# Designing an antibody against Lectin A

Our target is Lectin A, a sugar-binding protein from Photorhabdus laumondii subsp. laumondii. The site we are looking at spans several strands and their neighbouring loops.

The target sequence is: MSDWSGSVPANAENGKSTGLILKQGDTISVVAHGWVKYGRDNVEWAAPDGPVPNNPQPSSIATLVAKIANKKFAIGNGVLHKTVPVDGELILLFNDVPGTFGDNSGEFQVEVIIESRYSPLK

We start from this antibody Fv: VH: QVQLVQSGAEVKKPGASVKVSCKASGYTYTDPYTEWVRQAPRQGLEWMGEINFNTPMTRLNQKFKDRVTMTRDTSTSTVYMELSSLRSEDTAVYYCARGTIIINMAYWGQGTLVTVSS VL: DIVMTQTPLSLSVTPGQPASISCRSSQSLDNDDRLSELYWYLHKPGQPPQLLIYEIPLRFSGVPDRFSGSGSGTDFTLKISRVEAEDVGVYYCMQDYELPNTFGGGTKVEIK

Backbone model:
């Protein structure tokens, strides 16, 4: 049973708000799947881990990432038992170049589990 | 187009406070954080802190201890940075900046000169 | 706090010639689950700082391709393949790896 499940559209330039408010020290797990298109060319497809091998992109472009506060973190196909490093709402995002989201289509399906809540000295 | 318009220059005496405003306009897909950065004469850029326009949570550079307060006004799309107990070394140009969800500090205000003199 | 050290402090460049600016961080900026967090800004006289490069090699919208960023770990470089008169100003690197965000000391670029 996930604490959040939903879709992350590739054309959502502001990302997808999950509504999950996390605190530094919480532990989460994320799994993601699906295919998106980030352009009109037939090779411009990506999984959450990134573009197809025969059309690589620089750095983390065309991957699923998370943002909490002003900090970005790699998600890709998933992360397990990740310690949350800052307080904030979990935002999920297809990481494309700003201003190029208009040609994007498709969405990733993502599940988030909050495995534990940090509680100093209860 | 995102535009950040700051309040005008100010002259203050040591020990006073200054409150600089930063009004955002234009349609935007930026994240909700506004950053504050200053530059003293002949020195580099120094990050002072940030405020989330929505919550409004702040994260401040510890160098300023308890001298900085940040607030916002949702009705005018304006954030404020107040620096108290001013000293001569606080003479600087103060900038606000905002980013996209991906890119930090992509859009900058025009700057506000604050002069602290006796 | 992460200290960002830039070299050189200034450059005087003949128009059309290349320039190279170095930025070194006091700790690695490319640890495991974080995205690359190195930015470059240009502060032209009479203007606010403007973003040139984000996430190490990526050019911000409208930035000419004569600007390129590279590097990893603690060592980063901004290159200008052919310096033009409009490139005059002070260049700053900035890390967004952890708070507080910190800037390098700046590199002034002038035309000879």
């Amino acid at each position: 049973m996930s604490d959040w499940s939903g879709s992350v559209p590739a054309n959502a330039e502001n990302g997808k708000s999950t509504g999950l408010i996390l605190k530094q020290g919480d532990t989460i797990s994320v799994v993601a799947h699906g295919w998106v298109k980030y352009g009109r060319d037939n090779v411009e497809w990506a999984a959450p881990d990134g573009p197809v091998p025969n059309n690589p992109q620089p750095s983390s472009i065309a991957t699923l990432v998370a943002k909490i506060a002003n900090k970005k973190f790699a998600i890709g196909n998933g992360v397990l038992h990740k310690t949350v490093p800052v307080d904030g709402e979990l935002i999920l995002l297809f990481n494309d170049v700003p201003g190029t989201f208009g040609d994007n289509s498709g969405e990733f399906q993502v599940e988030v589990i909050i495995e534990s809540r940090y509680s100093p000295l209860k | 187009q995102v535009q950040l318009v700051q309040s005008g220059a100010e002259v203050k005496k040591p020990g006073a406070s200054v409150k600089v405003s930063c009004k955002a306009s234009g349609y935007t897909y930026t994240d909700p954080y506004t950053e504050w950065v200053r530059q003293a004469p002949r020195q580099g850029l120094e990050w002072m802190g940030e405020i989330n326009f929505n919550t409004p949570m702040t994260r401040l550079n510890q160098k300023f201890k308890d001298r900085v307060t940040m607030t916002r006004d949702t009705s005018t799309s304006t954030v404020y940075m107040e620096l108290s107990s001013l000293r001569s070394e606080d003479t600087a140009v103060y900038y606000c900046a905002r980013g996209t969800i991906i890119i930090n500090m992509a859009y900058w205000g025009q700057g506000t000169l604050v002069t602290v003199s006796s | 706090d992460i200290v960002m050290t830039q070299t050189p402090l200034s450059l005087s460049v003949t128009p059309g010639q290349p320039a190279s600016i170095s930025c070194r961080s006091s700790q690695s900026l490319d640890n495991d689950d974080r995205l690359s967090e190195l930015y470059w800004y240009l502060h032209k006289p009479g203007q606010p700082p403007q973003l040139l490069i984000y996430e190490i090699p990526l050019r911000f919208s409208g930035v000419p391709d004569r600007f390129s960023g590279s590097g990893s770990g603690t060592d980063f470089t901004l290159k200008i393949s052919r310096v033009e008169a409009e490139d005059v100003g002070v260049y700053y690197c900035m890390q967004d790896y952890e708070l507080p965000n910190t800037f390098g000391g700046g590199t002034k670029v002038e035309i000879k």

Residues are numbered sequentially along each chain, rather than by an antibody scheme. Binder residues carry VH or VL; all others belong to the target. Every structure here is a model, and every outcome is computed from it rather than measured.

## VH glutamate 35 to valine

We begin in CDR-H1, changing VH glutamate 35 to valine, and predicted affinity is lower. An acid gives way to a small hydrophobic side chain, but neither version has a reliable placement on the target, so contacts cannot tell us why.

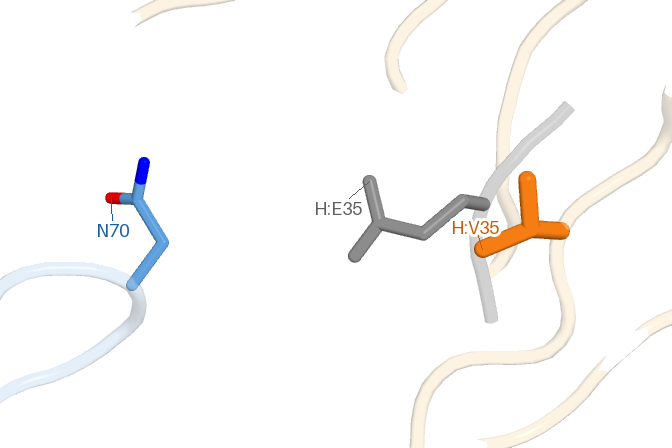
VH glutamate 35 to valine, with the old side chain gray, the new one orange and target Asn70 blue. Each close-up shows one of several predicted models, with close polar atoms joined by dashes; the discussion ignores those that don't recur across predictions.

## VH tyrosine 29 to histidine

Back on the starting sequence, VH tyrosine 29 to histidine is expected to hurt. This CDR-H1 ring becomes smaller and more polar, and the binding pose stays uncertain.

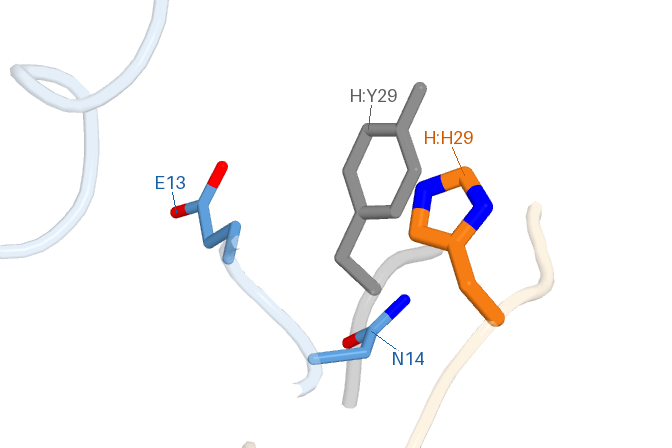
VH tyrosine 29 to histidine, with target Glu13 and Asn14.

## VH isoleucine 101 to glutamine

In CDR-H3, VH isoleucine 101 to glutamine lowers predicted affinity. Losing hydrophobic surface may be the cost, though we have no dependable contacts to check.

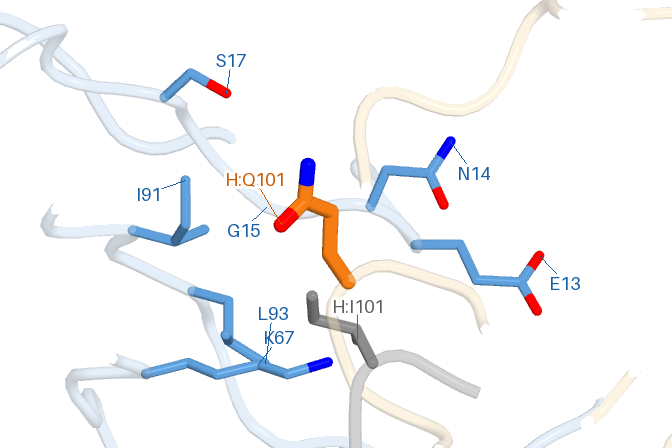
VH isoleucine 101 to glutamine, with target Asn14, Lys67, Ile91 and Leu93.

## VH asparagine 104 to serine

Further along that loop, VH asparagine 104 to serine is expected to hurt. Serine still offers hydrogen bonds, with less reach, but the pose is too doubtful to say whether reach matters.

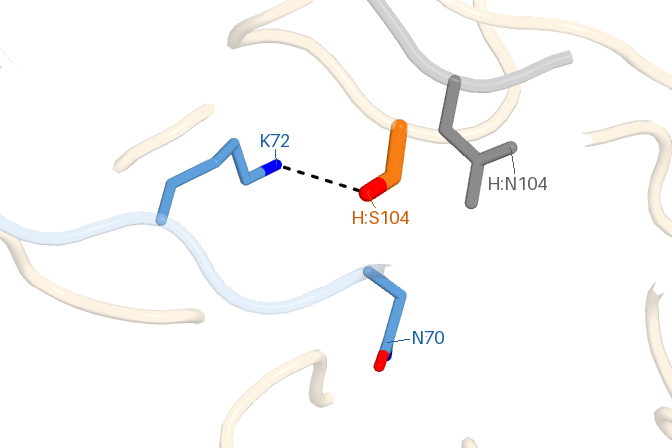
VH asparagine 104 to serine, with target Asn70 and Lys72.

## VH aspartate 31 to histidine, isoleucine 102 to threonine and isoleucine 103 to valine

This trial combines VH aspartate 31 to histidine, VH isoleucine 102 to threonine and VH isoleucine 103 to valine. Predicted affinity is lower. CDR-H1 loses a negative charge and CDR-H3 loses bulk; with no settled pose, we cannot apportion the blame.

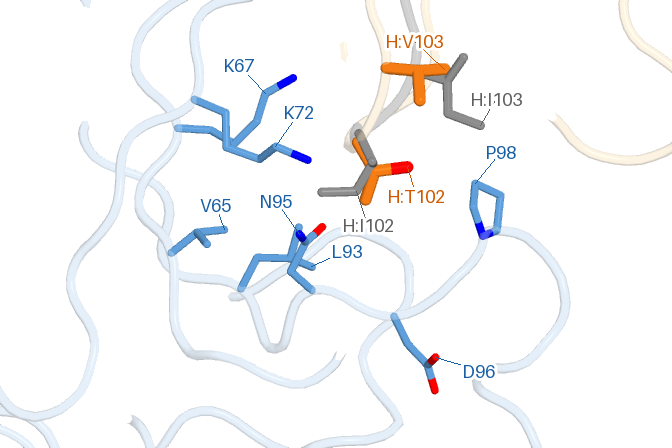
VH isoleucine 102 to threonine and isoleucine 103 to valine, with target Lys72, Leu93 and Pro98.

## VH isoleucine 103 to phenylalanine

Changing VH isoleucine 103 to phenylalanine is expected to hurt. Perhaps a broad ring fits less well than a branched chain, but the models offer no firm explanation.

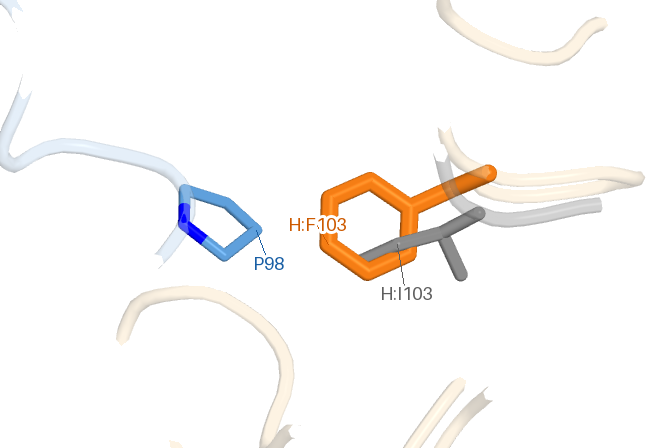
VH isoleucine 103 to phenylalanine, with target Pro98.

## VH aspartate 31 to glutamine, VH threonine 100 to glutamate and VL leucine 35 to threonine

With VH aspartate 31 to glutamine, VH threonine 100 to glutamate and VL leucine 35 to threonine, predicted affinity falls. A negative charge moves from CDR-H1 to CDR-H3, and CDR-L1 becomes more polar. The pose is unresolved, and so is the cause.

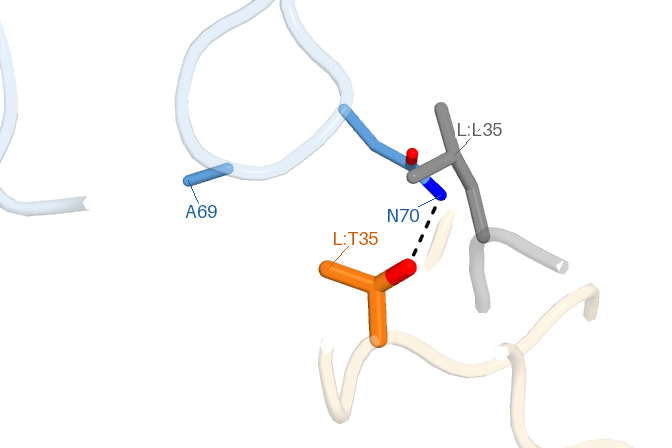
VL leucine 35 to threonine, with target Ala69 and Asn70 and the old binder overlaid on the new pose.

## VH threonine 30 to methionine, aspartate 31 to tyrosine and arginine 59 to tyrosine

Together, VH threonine 30 to methionine, VH aspartate 31 to tyrosine and VH arginine 59 to tyrosine are expected to hurt. These large, uncharged side chains in CDR-H1 and CDR-H2 bring no convincing interface. Our parent sequence, the best so far, remains the starting one.

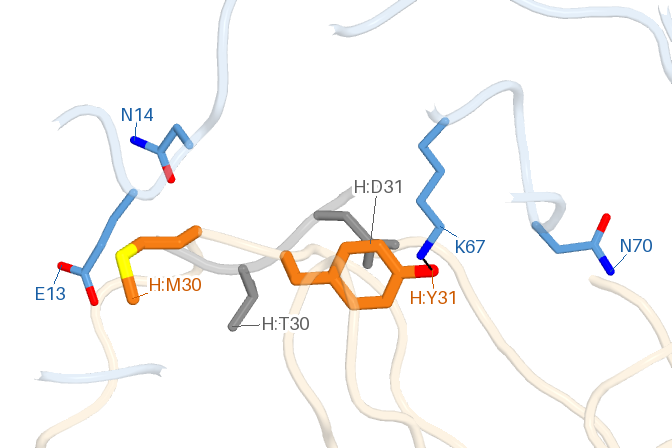
VH threonine 30 to methionine and aspartate 31 to tyrosine, with target Glu13, Asn14, Lys67 and Asn70.

## VL arginine 34 to valine

In CDR-L1 we change VL arginine 34 to valine, and predicted affinity is higher. We now have a pose we can interpret, with VL Val34 resting against Phe73 on a target strand. A compact hydrophobic group plausibly suits that ring better than a long, positive arginine, especially since Lys71 and Lys72 lie just before it. This becomes the parent sequence.

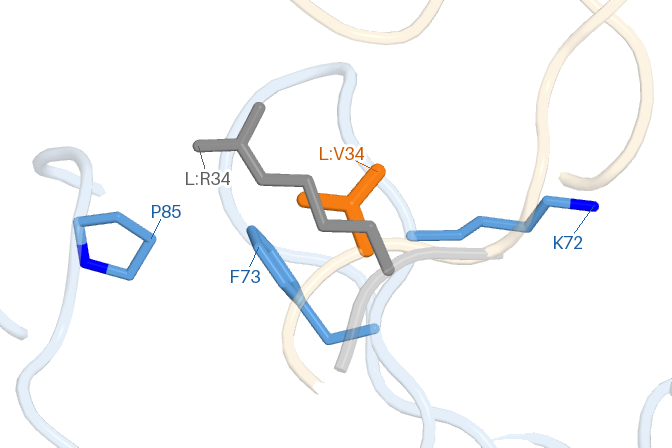
VL arginine 34 to valine, with target Lys72, Phe73 and Pro85.

## VH aspartate 31 to histidine

Made singly on this background, VH aspartate 31 to histidine is expected to help. The aspartate's salt bridge with Lys67 gives way to a hydrogen bond from histidine to Asn70. Elsewhere, VH Arg59 gains a hydrogen bond to the Asp87 backbone, while VH Ile102 leaves Leu93.

Exposed salt bridges can be worth little, because water already satisfies both charges, so the trade may come cheaply. We keep VH His31. Notice that it appeared in an earlier rejected trio: a group's result need not hold for one member on another background.

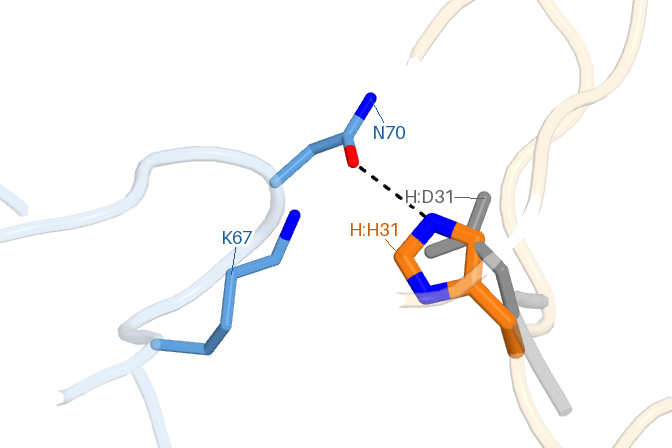
VH aspartate 31 to histidine, with target Lys67 and Asn70.

## VL aspartate 33 to tyrosine

VL aspartate 33 to tyrosine, in CDR-L1, leaves predicted affinity about the same. The aspartate lies against Lys82 and forms a salt bridge with it. Tyrosine keeps the packing, loses the charge pair, and adds contact with Phe73 and a backbone hydrogen bond with Ala74.

Meanwhile, VH His31 settles against Asn70 and VH Ile101 against Ile91, but VL Glu55 lets go of Ser59 and VH Arg59 of Asp87. Gains and losses appear to cancel, and the aspartate stays.

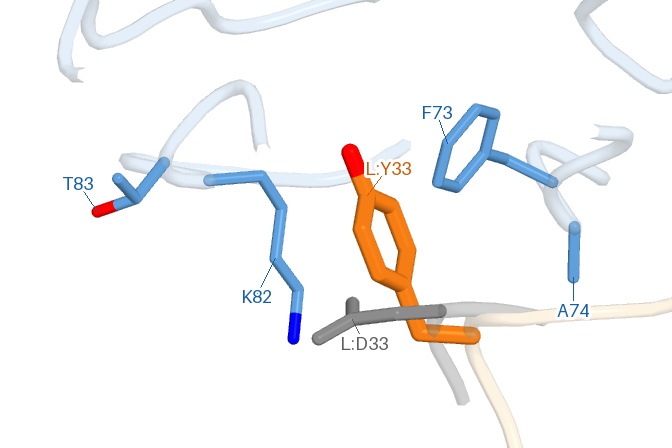
VL aspartate 33 to tyrosine, with target Phe73, Ala74 and Lys82.

## VH histidine 31 to glutamate

Changing VH histidine 31 to glutamate makes little difference to predicted affinity. The hydrogen bond to Asn70 is exchanged for a salt bridge with Lys67, and the binder shifts. VH Thr28 and VH Tyr29 reach Asn14 and Glu13 respectively, while VH Tyr33 leaves Ala69 and Asn70, and VH Glu35 loses its hydrogen bond to Asn70.

Both acids pair with Lys67, yet only glutamate matches histidine. Side-chain length and the resulting pose probably matter more here than charge alone. The parent sequence keeps histidine.

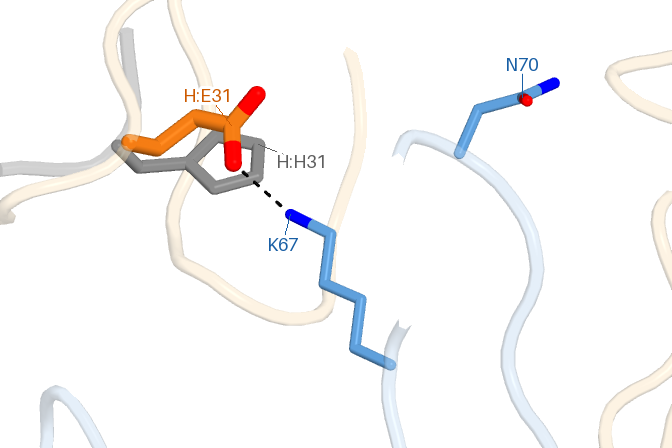
VH histidine 31 to glutamate, with target Lys67 and Asn70.

## VH proline 32 to alanine, VH isoleucine 102 to threonine and VL serine 36 to glycine

Next come VH proline 32 to alanine, VH isoleucine 102 to threonine and VL serine 36 to glycine. Predicted affinity is higher. Only VH position 102 touches the target consistently, before or after. It keeps its backbone hydrogen bond to Lys72, while its packing moves from target Pro98 and Phe101 to Lys72 and Leu93.

VH His31 switches its hydrogen bond from Asn70 to Ser17 and leans on Ile91, and the VH Thr100 backbone bonds to Lys67. Packing is lost between VH Ile101 and Lys67, and between VL Leu99 and Lys71. Removing proline and adding glycine may let the loops reseat, but no mutation is isolated. All three go forward.

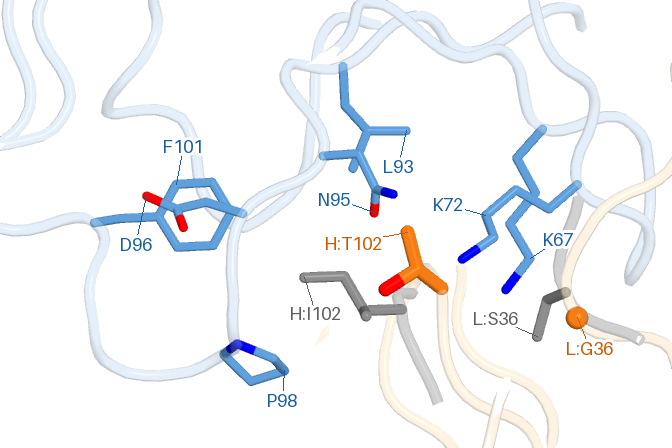
VH isoleucine 102 to threonine and VL serine 36 to glycine, with target Lys72, Leu93, Pro98 and Phe101.

## VH tyrosine 33 to phenylalanine, VH asparagine 54 to serine and VL leucine 99 to tyrosine

The combination of VH tyrosine 33 to phenylalanine, VH asparagine 54 to serine and VL leucine 99 to tyrosine is expected to help. VH Phe33 covers Ala69 and Asn70 as the tyrosine did, and VH position 54 makes no lasting contact either way.

In CDR-L3, where leucine had no stable partner, VL Tyr99 lies against Ala69, Lys71 and Val86 and hydrogen-bonds to the Asn70 backbone. VL Asn101 gains a hydrogen bond to Lys71, while backbone bonds disappear from VL Asp96 and VL Tyr97 to Lys71, and from VH Thr100 to Lys67. The new tyrosine, offering both a ring and a hydroxyl to this mixed surface, is a likely contributor, though it is not tested alone. We keep all three.

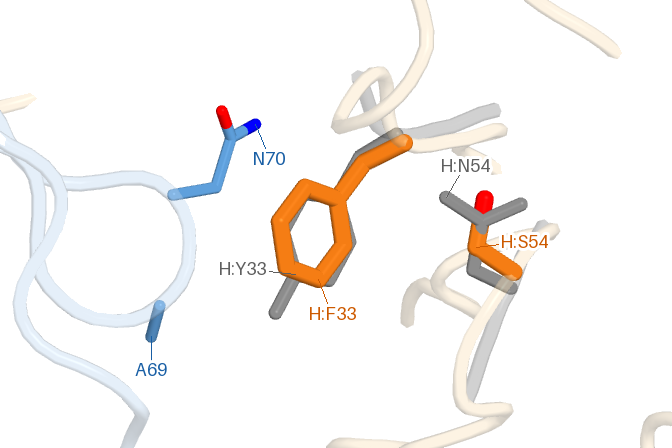
VH tyrosine 33 to phenylalanine and asparagine 54 to serine, with target Ala69 and Asn70.

## VH threonine 100 to alanine

With VH threonine 100 to alanine, predicted affinity is essentially unchanged. Threonine only grazes Lys67 and Pro98, whereas alanine sits against Pro98. VH Tyr29 moves from Glu13 to Asn14 and bonds to Lys67, and VH Ile101 picks up Glu13; VH Thr30 loses its packing on Asn14, as does VL Leu58 on Ser59. This looks like an even exchange, and threonine stays.

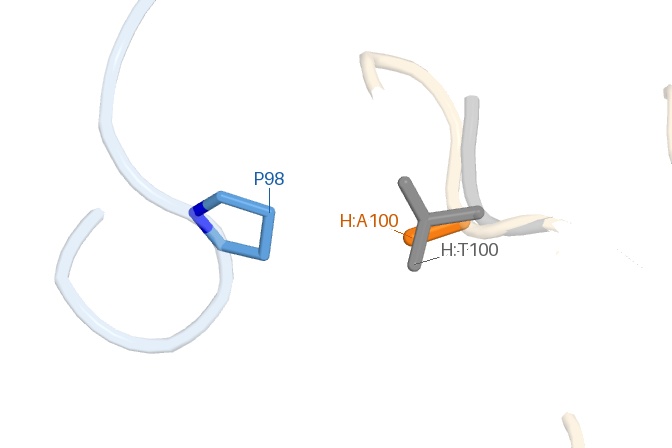
VH threonine 100 to alanine, with target Pro98.

## The resulting design

The best design carries His31, Ala32, Phe33, Ser54 and Thr102 in VH, and Val34, Gly36 and Tyr99 in VL. Its predicted affinity is far higher than that of the start, and its interface is modelled with confidence.

Its sequence is: VH: QVQLVQSGAEVKKPGASVKVSCKASGYTYTHAFTEWVRQAPRQGLEWMGEINFSTPMTRLNQKFKDRVTMTRDTSTSTVYMELSSLRSEDTAVYYCARGTITINMAYWGQGTLVTVSS VL: DIVMTQTPLSLSVTPGQPASISCRSSQSLDNDDVLGELYWYLHKPGQPPQLLIYEIPLRFSGVPDRFSGSGSGTDFTLKISRVEAEDVGVYYCMQDYEYPNTFGGGTKVEIK

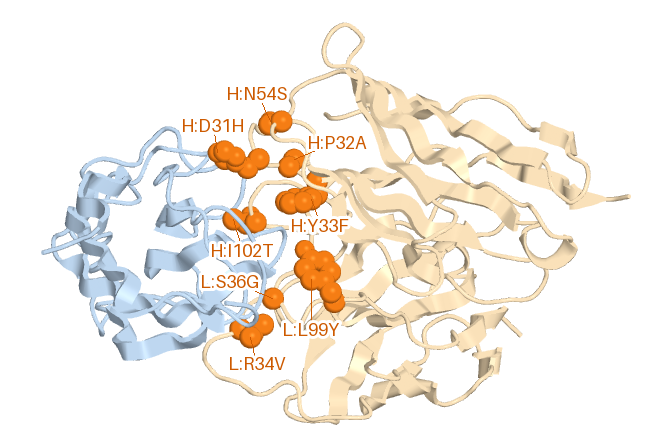
The final complex, with the target pale blue, the binder pale orange and side chains that differ from the start as orange spheres.

So what does Lectin A want? The predictions favor hydrophobic side chains around Phe73: a compact VL Val34, and VL Leu35, which also reaches Val65 and Ala74. They favor acids facing the lysines, with VL Asp33 at Lys82, VL Glu55 at Lys72 and VL Asp96 at Lys71, although tyrosine does about as well at the first of these.

Around Ala69 and Asn70, the preferred model places two rings, VH Phe33 and VL Tyr99, while VH Glu35, VH Glu50 and VH Asn104 hydrogen-bond to Asn70. VH Ile101 and VH Ile103 supply branched hydrophobic packing on Leu93 and Pro98, VH Tyr29 covers Glu13, and VH His31 links Ser17 and Ile91.

The predictions argue against arginine at VL position 34 and aspartate at VH position 31. More tentatively, since those trials lack a reliable pose, they also discourage His29, Val35, Gln101, Phe103 and Ser104 in VH.